Student: The target is a bacterial DUF4920 domain-containing protein, with this sequence: MSHNVSKICSLTTLVSLSALLSLSASGDTRYGDLVSSAETIRIGSLLNEPDRFVDKLVKIEGLVDDVCPMKGCWVDVLESQSRDVIRFKVQDDVVIFPVEAKGQQIIAEGFLRKYNMTKAQTIRRLHHLADEKGENFDEATVTGPTVFYQIEGIAAVVR

The starting design is an 89-residue minibinder: MKLIPYDPSNVIFSDFDMDYFYSLIQADDYKDKVSKYYTEEEAKLLNEIYDKSGGNQVAGIVAAKGGKDFLVIYDKKTKEYEFYEVIEE

Computed backbone of the complex, before any changes:
């Protein structure tokens, strides 16, 4: 019984240390500014009516589907349920996402941007995107002007 | 080709699709990328700027909001950008 009392005091100390270590083990990694307390919008909802949100601050969550292989300056964010994906792009040399972020959960905040692209602009962009991934691109798949949306990011938390 | 200088105080980089242009700055194979991504007429202009600067100035045509094209020139020594609105016809 005296061993249990002594171990209880030691266990209480260990429990306190474990509680502190539990805070350290949260694992959140912050990128850029602080993420706001605003409510998140589902990526699928954002992309269903994207023009409502153009040039507005939006906050999303999902899984990191891909990371920029060159400078780590963007991630593709996947909403698993809808399978919708949107690119979250940060300014070069300000934030670097590690390749290990792939598959982790992310909360990301920034401004939704809309790009109206001519056919020629679309071809150049798709060539570049394919080159980033080491993939071939067939220009014949582009039949006319396109629109794309992405988030110009200011803040993210990767878990 | 008509180029109108764009006031640098009005440059908001998020208005431009710069990822493509950044890849040109970093390219070991600038002329190969230019010939791949641009028309022959555009590539001639971009290569002329590049060659005239001895490779110090990287040029590209980038998309901006509203379907406009801009000529962008990055100087590797000064690390400054110049923007020119491209007017067709």
């Amino acid at each position: 019984m005296s061993h249990n009392v002594s171990k209880i005091c030691s266990l209480t100390t260990l429990v306190s240390l474990s509680a502190l270590l539990s805070l350290s083990a949260s694992g959140d990694t912050r990128y850029g500014d602080l993420v706001s307390s605003a409510e998140t919008i589902r990526i699928g909802s954002l992309l269903n009516e994207p023009d409502r949100f153009v040039d507005k601050l939006v906050k999303i969550e999902g899984l990191v589907d891909d990371v920029c292989p060159m400078k780590g300056c963007w991630v593709d964010v996947l909403e698993s349920q809808s399978r919708d994906v949107i690119r979250f792009k940060v300014q070069d040399d300000v934030v670097i996402f590690p390749v290990e972020a792939k598959g982790q959960q992310i909360i990301a905040e920034g401004f939704l941007r809309k790009y109206n692209m001519t056919k020629a602009q679309t071809i150049r962009r798709l060539h570049h995107l394919a080159d980033e991934k080491g993939e071939n691109f067939d220009e014949a798949t582009v039949t006319g002007p396109t629109v794309f949306y992405q988030i110009e990011g200011i803040a993210a938390v990767v878990r | 080709m008509k180029l109108i200088p764009y006031d640098p105080s009005n440059v908001i980089f998020s208005d431009f699709d710069m990822d493509y242009f950044y890849s040109l700055i970093q390219a070991d194979d600038y002329k190969d990328k230019v010939s791949k991504y641009y028309t022959e007429e555009e590539a001639k202009l971009l290569n002329e700027i590049y060659d005239k600067s001895g490779g110090n100035q990287v040029a590209g045509i980038v998309a901006a909001k509203g379907g406009k094209d801009f000529l962008v020139i990055y100087d590797k020594k000064t690390k400054e950008y110049e923007f020119y609105e491209v007017i067709e016809e």

Where do the two meet?

Tutor: All the structures and binding outcomes here are computational predictions, and none has been measured. The binder sits against a target helix carrying Gln121, Arg124, His127, His128 and Asp131, and against nearby strands carrying Lys89 and the stretch from Arg113 to Met117. Binder Asp17, Asp19, Glu42 and Asp69 pair with positive charges on this surface, while binder Tyr20, Tyr37 and Tyr38 lie against the helix.

Student: Would F13E tighten or loosen the grip on the target?

Tutor: Tighten it, by prediction. In its binder loop, Phe13 has no lasting contact with the target. Glu13 lies near target Asp92, a like charge that would normally repel it, so the local chemistry doesn't explain the gain. Elsewhere, binder Ser23 now rests against target Met70. This variant becomes the current lead.

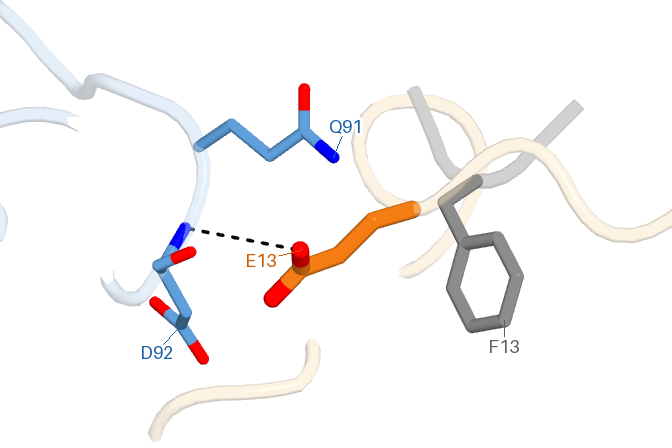
F13E near target Gln91 and Asp92, with the old side chain in gray, the new one in orange and target residues in blue. The close-ups each come from a single predicted structure, whose polar contacts are dashed; a bond that most other predictions lack is treated as absent in the text.

Student: What does A63T do to the interaction with the target?

Tutor: It is predicted to loosen it greatly. Ala63, on the binder's second strand, nestles against target Met117 and Gln121. With threonine there, the binder can't be placed reliably. A plausible reading is that the space suits a methyl group and has no room for a branched, partly polar side chain.

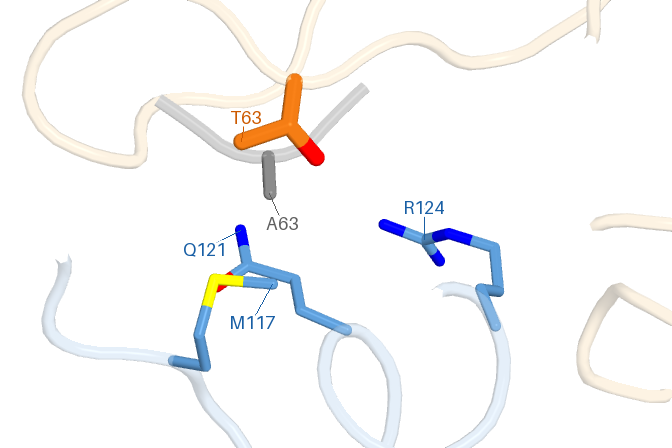
A63T beside target Met117, Gln121 and Arg124.

Student: Is the A27S variant worth pursuing for binding?

Tutor: Not for binding, which is expected to stay about the same. Neither alanine nor serine at this binder loop position keeps in touch with the target. Binder Ser23 loses its contact with target Met70, which suggests that contact matters little. The current lead keeps Ala27.

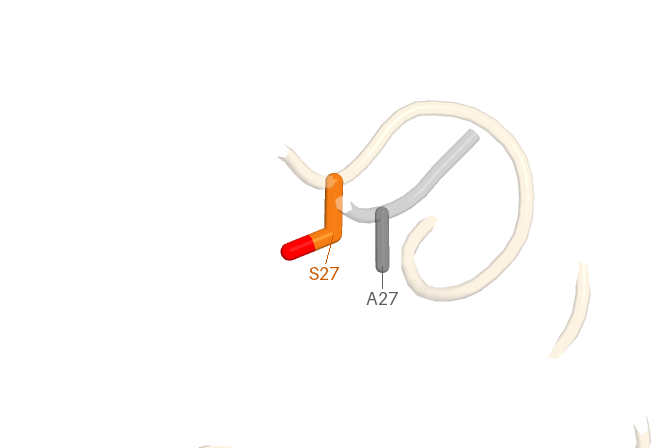
A27S, with no target residue near enough to be drawn.

Student: How would you characterise the impact of Y37L on the bound state?

Tutor: The modelled bound state is essentially unaltered. Tyr37, on the binder's second helix, leans on target His127 and hydrogen-bonds to target Asp131. Leucine keeps the packing but has no hydroxyl for the bond. Binder Lys36 also trades its Asp131 salt bridge and His127 packing for a backbone hydrogen bond to that histidine. New packing, of binder Ser14 on target Gln91 and binder Tyr20 on target Arg124, may offset the losses. Tyr37 stays.

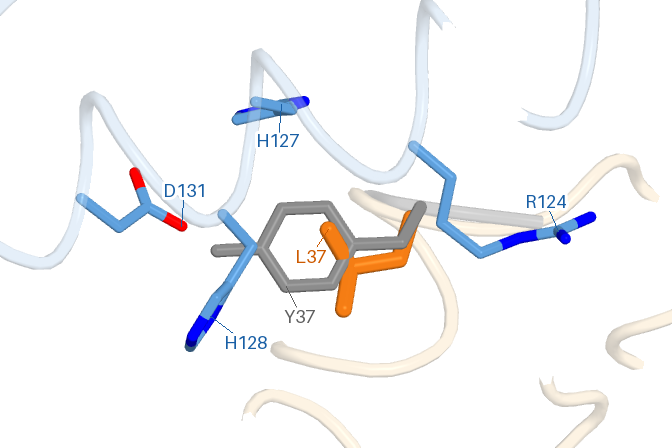
Y37L facing target Arg124, His127, His128 and Asp131.

Student: Would K65R tighten or loosen the grip?

Tutor: Tighten it, by a large predicted margin. Lys65, in a binder loop, lies against target Tyr115 and near the like charge of target Arg113. Arg65 keeps those neighbours and packs against both. It also forms a salt bridge with target Asp55, a hydrogen bond to the backbone of target Lys114, and a backbone-to-backbone bond with target Asn116. Arginine's longer reach and broad, hydrogen-bonding guanidinium group probably make this network possible.

The binder shifts as well, bringing its Asp17 against target Phe148 and adding hydrogen bonds from its Tyr37 to target His128 and from its Gly67 backbone to target Gln121. The current lead is now F13E+K65R.

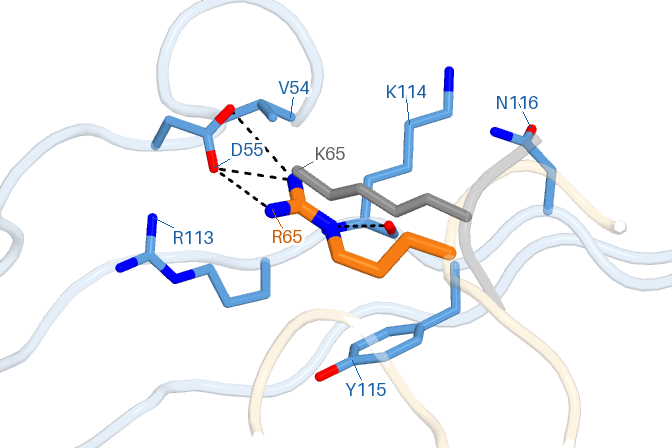
K65R among target Val54, Asp55, Arg113, Lys114, Tyr115 and Asn116, with the old binder laid onto the new pose.

Student: Tell me what F16L does to the interaction.

Tutor: It loosens the computed interaction sharply. Phe16, in a binder loop, only grazes target Tyr115, and Leu16 only grazes target Lys89. Yet the binder moves, losing its Asp17 contact with target Phe148, its Tyr37 bond to target His128 and its Arg65 backbone bond to target Asn116. The ring may support the binder's shape in a way leucine can't, and it is retained.

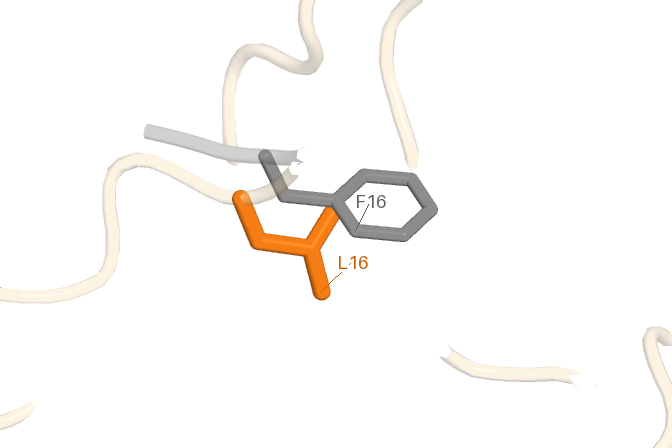
F16L, with no target residue close enough to appear.

Student: Is E82M worth pursuing for binding?

Tutor: No, predicted binding is about unchanged. Position 82, on the binder's fourth strand, makes no persistent target contact as glutamate or methionine. A salt bridge between binder Lys33 and target Asp131 disappears at no evident cost. The substitution isn't carried forward.

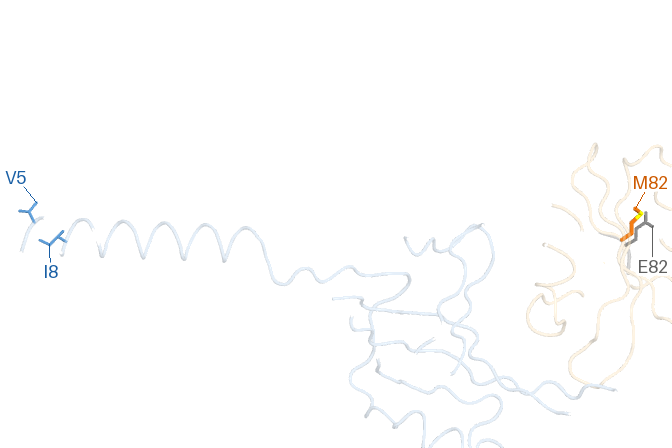
E82M with target Val5 and Ile8.

Student: What is the impact of G67H on the bound state?

Tutor: The bound state is strongly destabilised in the prediction. Gly67, on the binder's third strand, uses its backbone to hydrogen-bond with target Gln121 and the backbone of target Asn116. His67 instead presses against target Asn116 and Met117. The pose changes, and binder Arg65 loses its own backbone bond to Asn116. Having no side chain probably lets glycine bring the two chains close, so it stays.

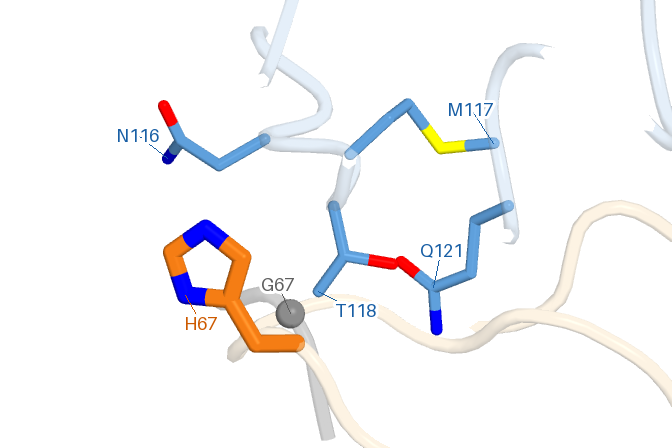
G67H beside target Asn116, Met117, Thr118 and Gln121.

Student: Would K68Q tighten or loosen the hold on the target?

Tutor: It is expected to tighten it. Lys68, on the binder's third strand, makes a backbone hydrogen bond to target Gln121, whereas Gln68 only brushes that residue. The contacts don't account for the gain, though shedding a positive charge might help near an arginine-rich surface. The current lead becomes F13E+K65R+K68Q.

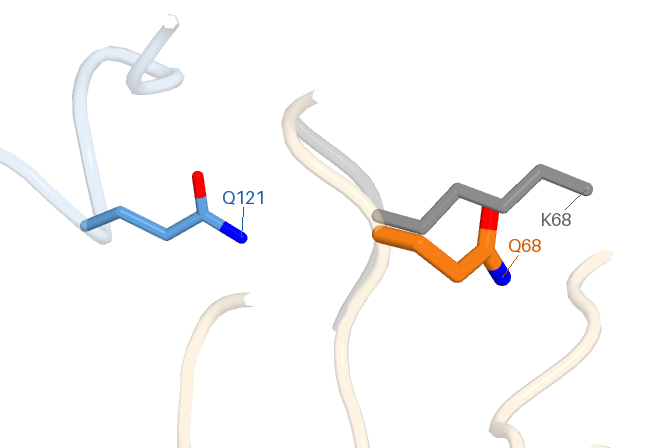
K68Q next to target Gln121.

Student: What does G67T do to the interaction?

Tutor: It loosens the modelled interaction a great deal. Binder Thr67 preserves glycine's backbone bonds to target Asn116 and Gln121, and adds packing against Asn116 and Met117. However, binder Ala63 loses touch with target Met117. The branched side chain seems to crowd a fit that is already close, even with the hydrogen bonds intact. The current lead is unchanged.

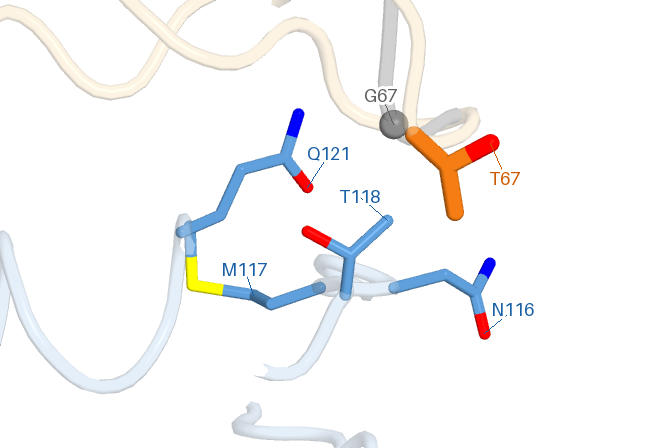
G67T alongside target Asn116, Met117, Thr118 and Gln121.

Student: Is the R65D variant worth pursuing?

Tutor: No, it is predicted to bind far worse, and no dependable bound arrangement emerges. Binder Arg65 pairs with target Asp55 and reaches the backbone of target Lys114. Aspartate is much shorter and has the same charge as Asp55, so it presumably can't take over either role, even with the target's positive Arg113 nearby.

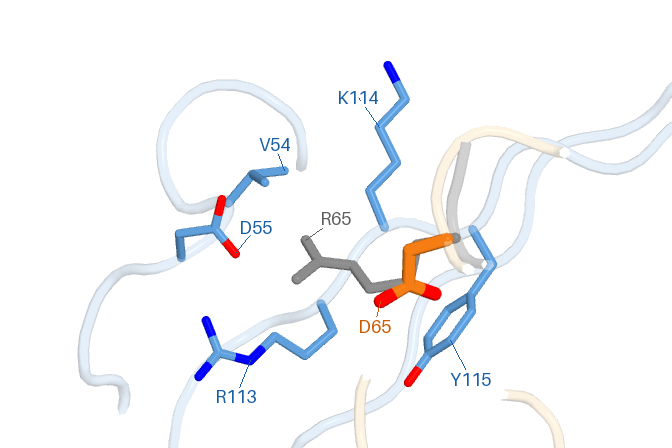
R65D laid onto the earlier design's pose, with target Val54, Asp55, Arg113, Lys114 and Tyr115.

Student: How would you describe the effect of G66Y on the bound state?

Tutor: The computed bound state is destabilised. Glycine and tyrosine at this binder loop position both just skim target Asn116, and binder Gln68 even gains a backbone bond to target Gln121. The contacts leave the loss unexplained. Perhaps the loop needs a backbone shape that glycine adopts more easily. Gly66 is kept.

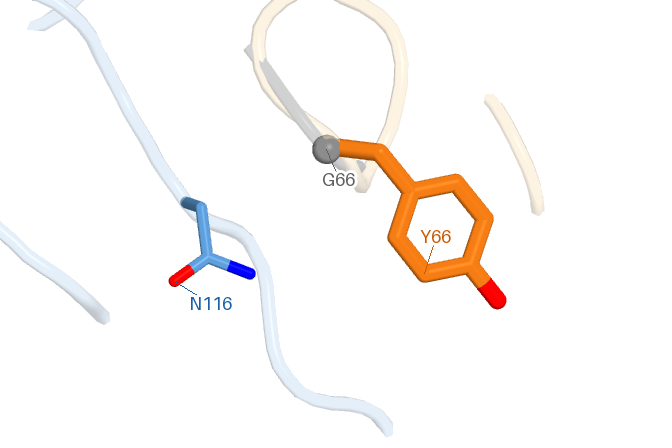
G66Y near target Asn116.

Student: Would Y37K tighten or loosen the grip?

Tutor: Loosen it, according to the prediction. In the current lead, binder Tyr37 lies against target His127 and His128 and hydrogen-bonds to His128 and Asp131. Lys37 contacts target Arg124 and His127 and forms a salt bridge with Asp131, but gives up His128. Meanwhile, binder Lys36 loses its own Asp131 bridge and His127 packing, so the new bridge appears merely to replace an existing one. Since leucine is tolerated in an earlier lead, the trouble may be the added charge more than the missing ring. Tyrosine stays.

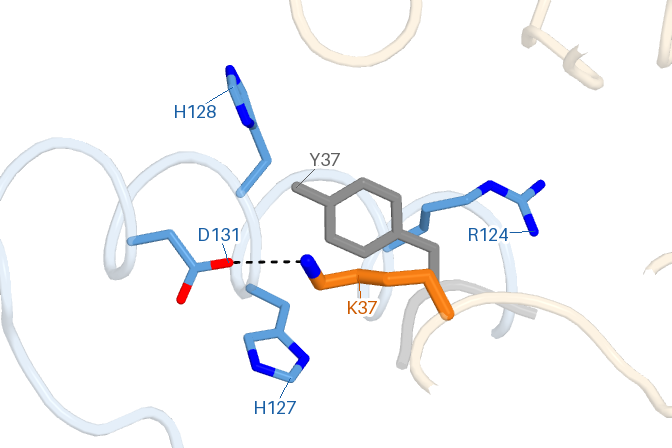
Y37K facing target Arg124, His127, His128 and Asp131.

Student: Tell me what R65I does to the interaction.

Tutor: It is expected to loosen it severely. Binder Ile65 rests on target Lys114 and Tyr115 and keeps the backbone bond to target Asn116. Arginine's salt bridge to target Asp55, its bond to the Lys114 backbone and its packing on target Arg113 are gone. Hydrophobic contact apparently can't replace that long, charged side chain, and Arg65 remains.

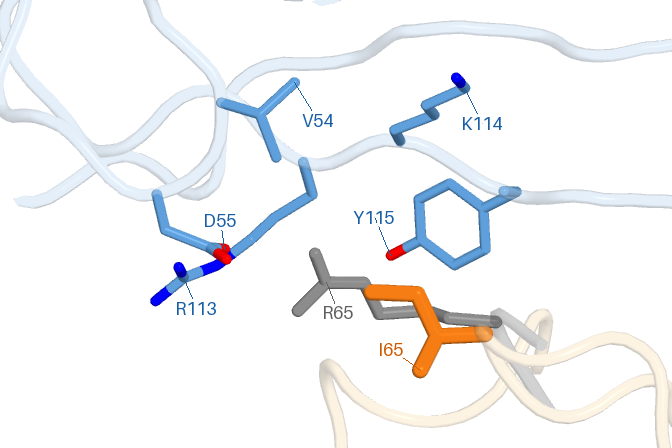
R65I among target Val54, Asp55, Arg113, Lys114 and Tyr115.

Student: Is V62M worth pursuing for binding?

Tutor: No, its predicted binding is worse. Val62, on the binder's second strand, has only a glancing contact with target Arg124, and Met62 has no steady one. The salt bridge from binder Glu42 to that arginine is also lost. The longer methionine may disturb how the binder is arranged around it.

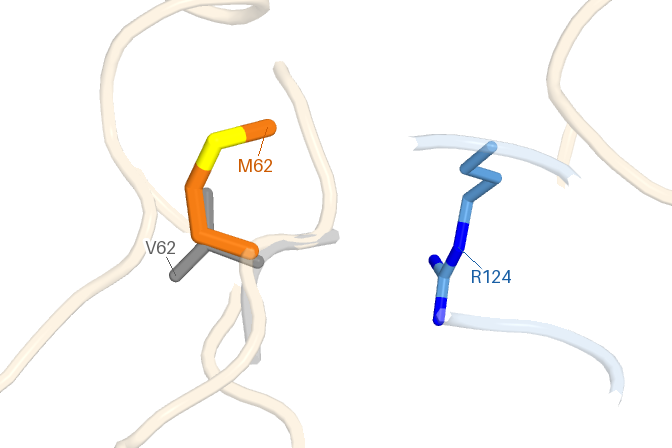
V62M near target Arg124.

Student: How would you characterise the impact of G67Y on the bound state?

Tutor: The modelled bound state is destabilised. Binder Tyr67 keeps the backbone bonds to target Asn116 and Gln121 and spreads over target Asn116, Met117 and Thr118, while binder Asp19 gains packing on target Lys89. Those additions may be why it costs less than histidine or threonine, so size alone doesn't set the penalty. Glycine is still preferred.

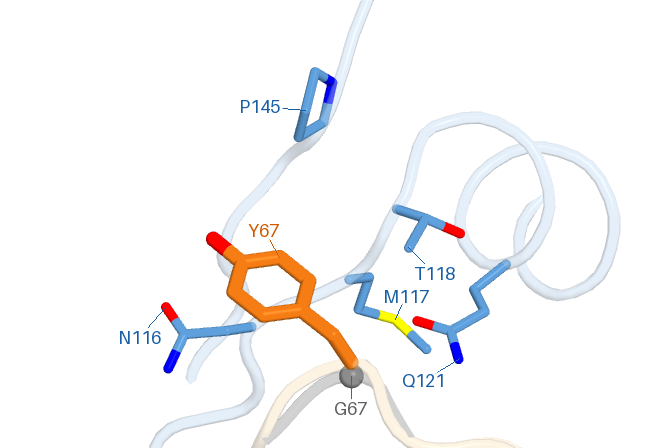
G67Y with target Asn116, Met117, Thr118, Gln121 and Pro145.

Student: Which design ranks best overall?

Tutor: F13E+K65R+K68Q, which has a confidently modelled interface and is predicted to bind far better than the start. Its sequence is: MKLIPYDPSNVIESDFDMDYFYSLIQADDYKDKVSKYYTEEEAKLLNEIYDKSGGNQVAGIVAARGGQDFLVIYDKKTKEYEFYEVIEE

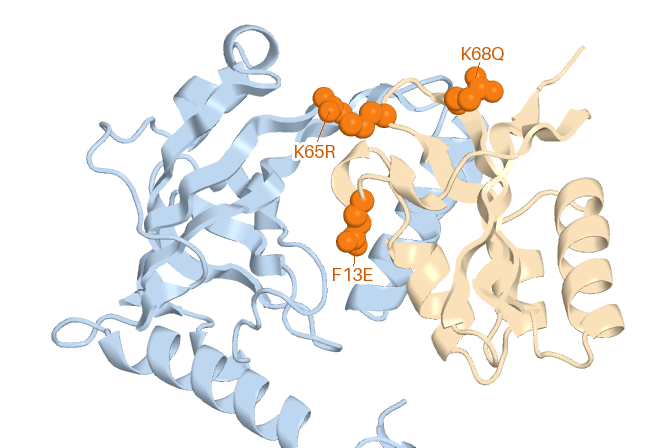
The whole final complex, with the target in pale blue, the binder in pale orange and the side chains changed by F13E+K65R+K68Q as orange spheres.

Student: So what does this target want from a binder?

Tutor: The predictions favor arginine at binder position 65, reaching target Asp55 and lying along the strand from Arg113 to Asn116. Around it they favor small binder residues: Ala63 against target Met117 and Gln121, Gly66 in the loop, and Gly67 for backbone pairing. Binder Phe16 and Val62 are worth keeping despite their slight contacts, and Glu13 and Gln68 are preferred for less clear reasons.

On the target helix, they favor a bulky, uncharged residue at binder position 37, against His127, with binder Lys36 paired to target Asp131 in the best design. That design also sets binder Glu42 and Asp69 against target Arg124 and binder Asp19 against target Lys89, though no variant tests those acids directly. The predictions argue against aspartate or isoleucine at binder position 65, added bulk at 62, 63, 66 or 67, leucine at 16 and lysine at 37.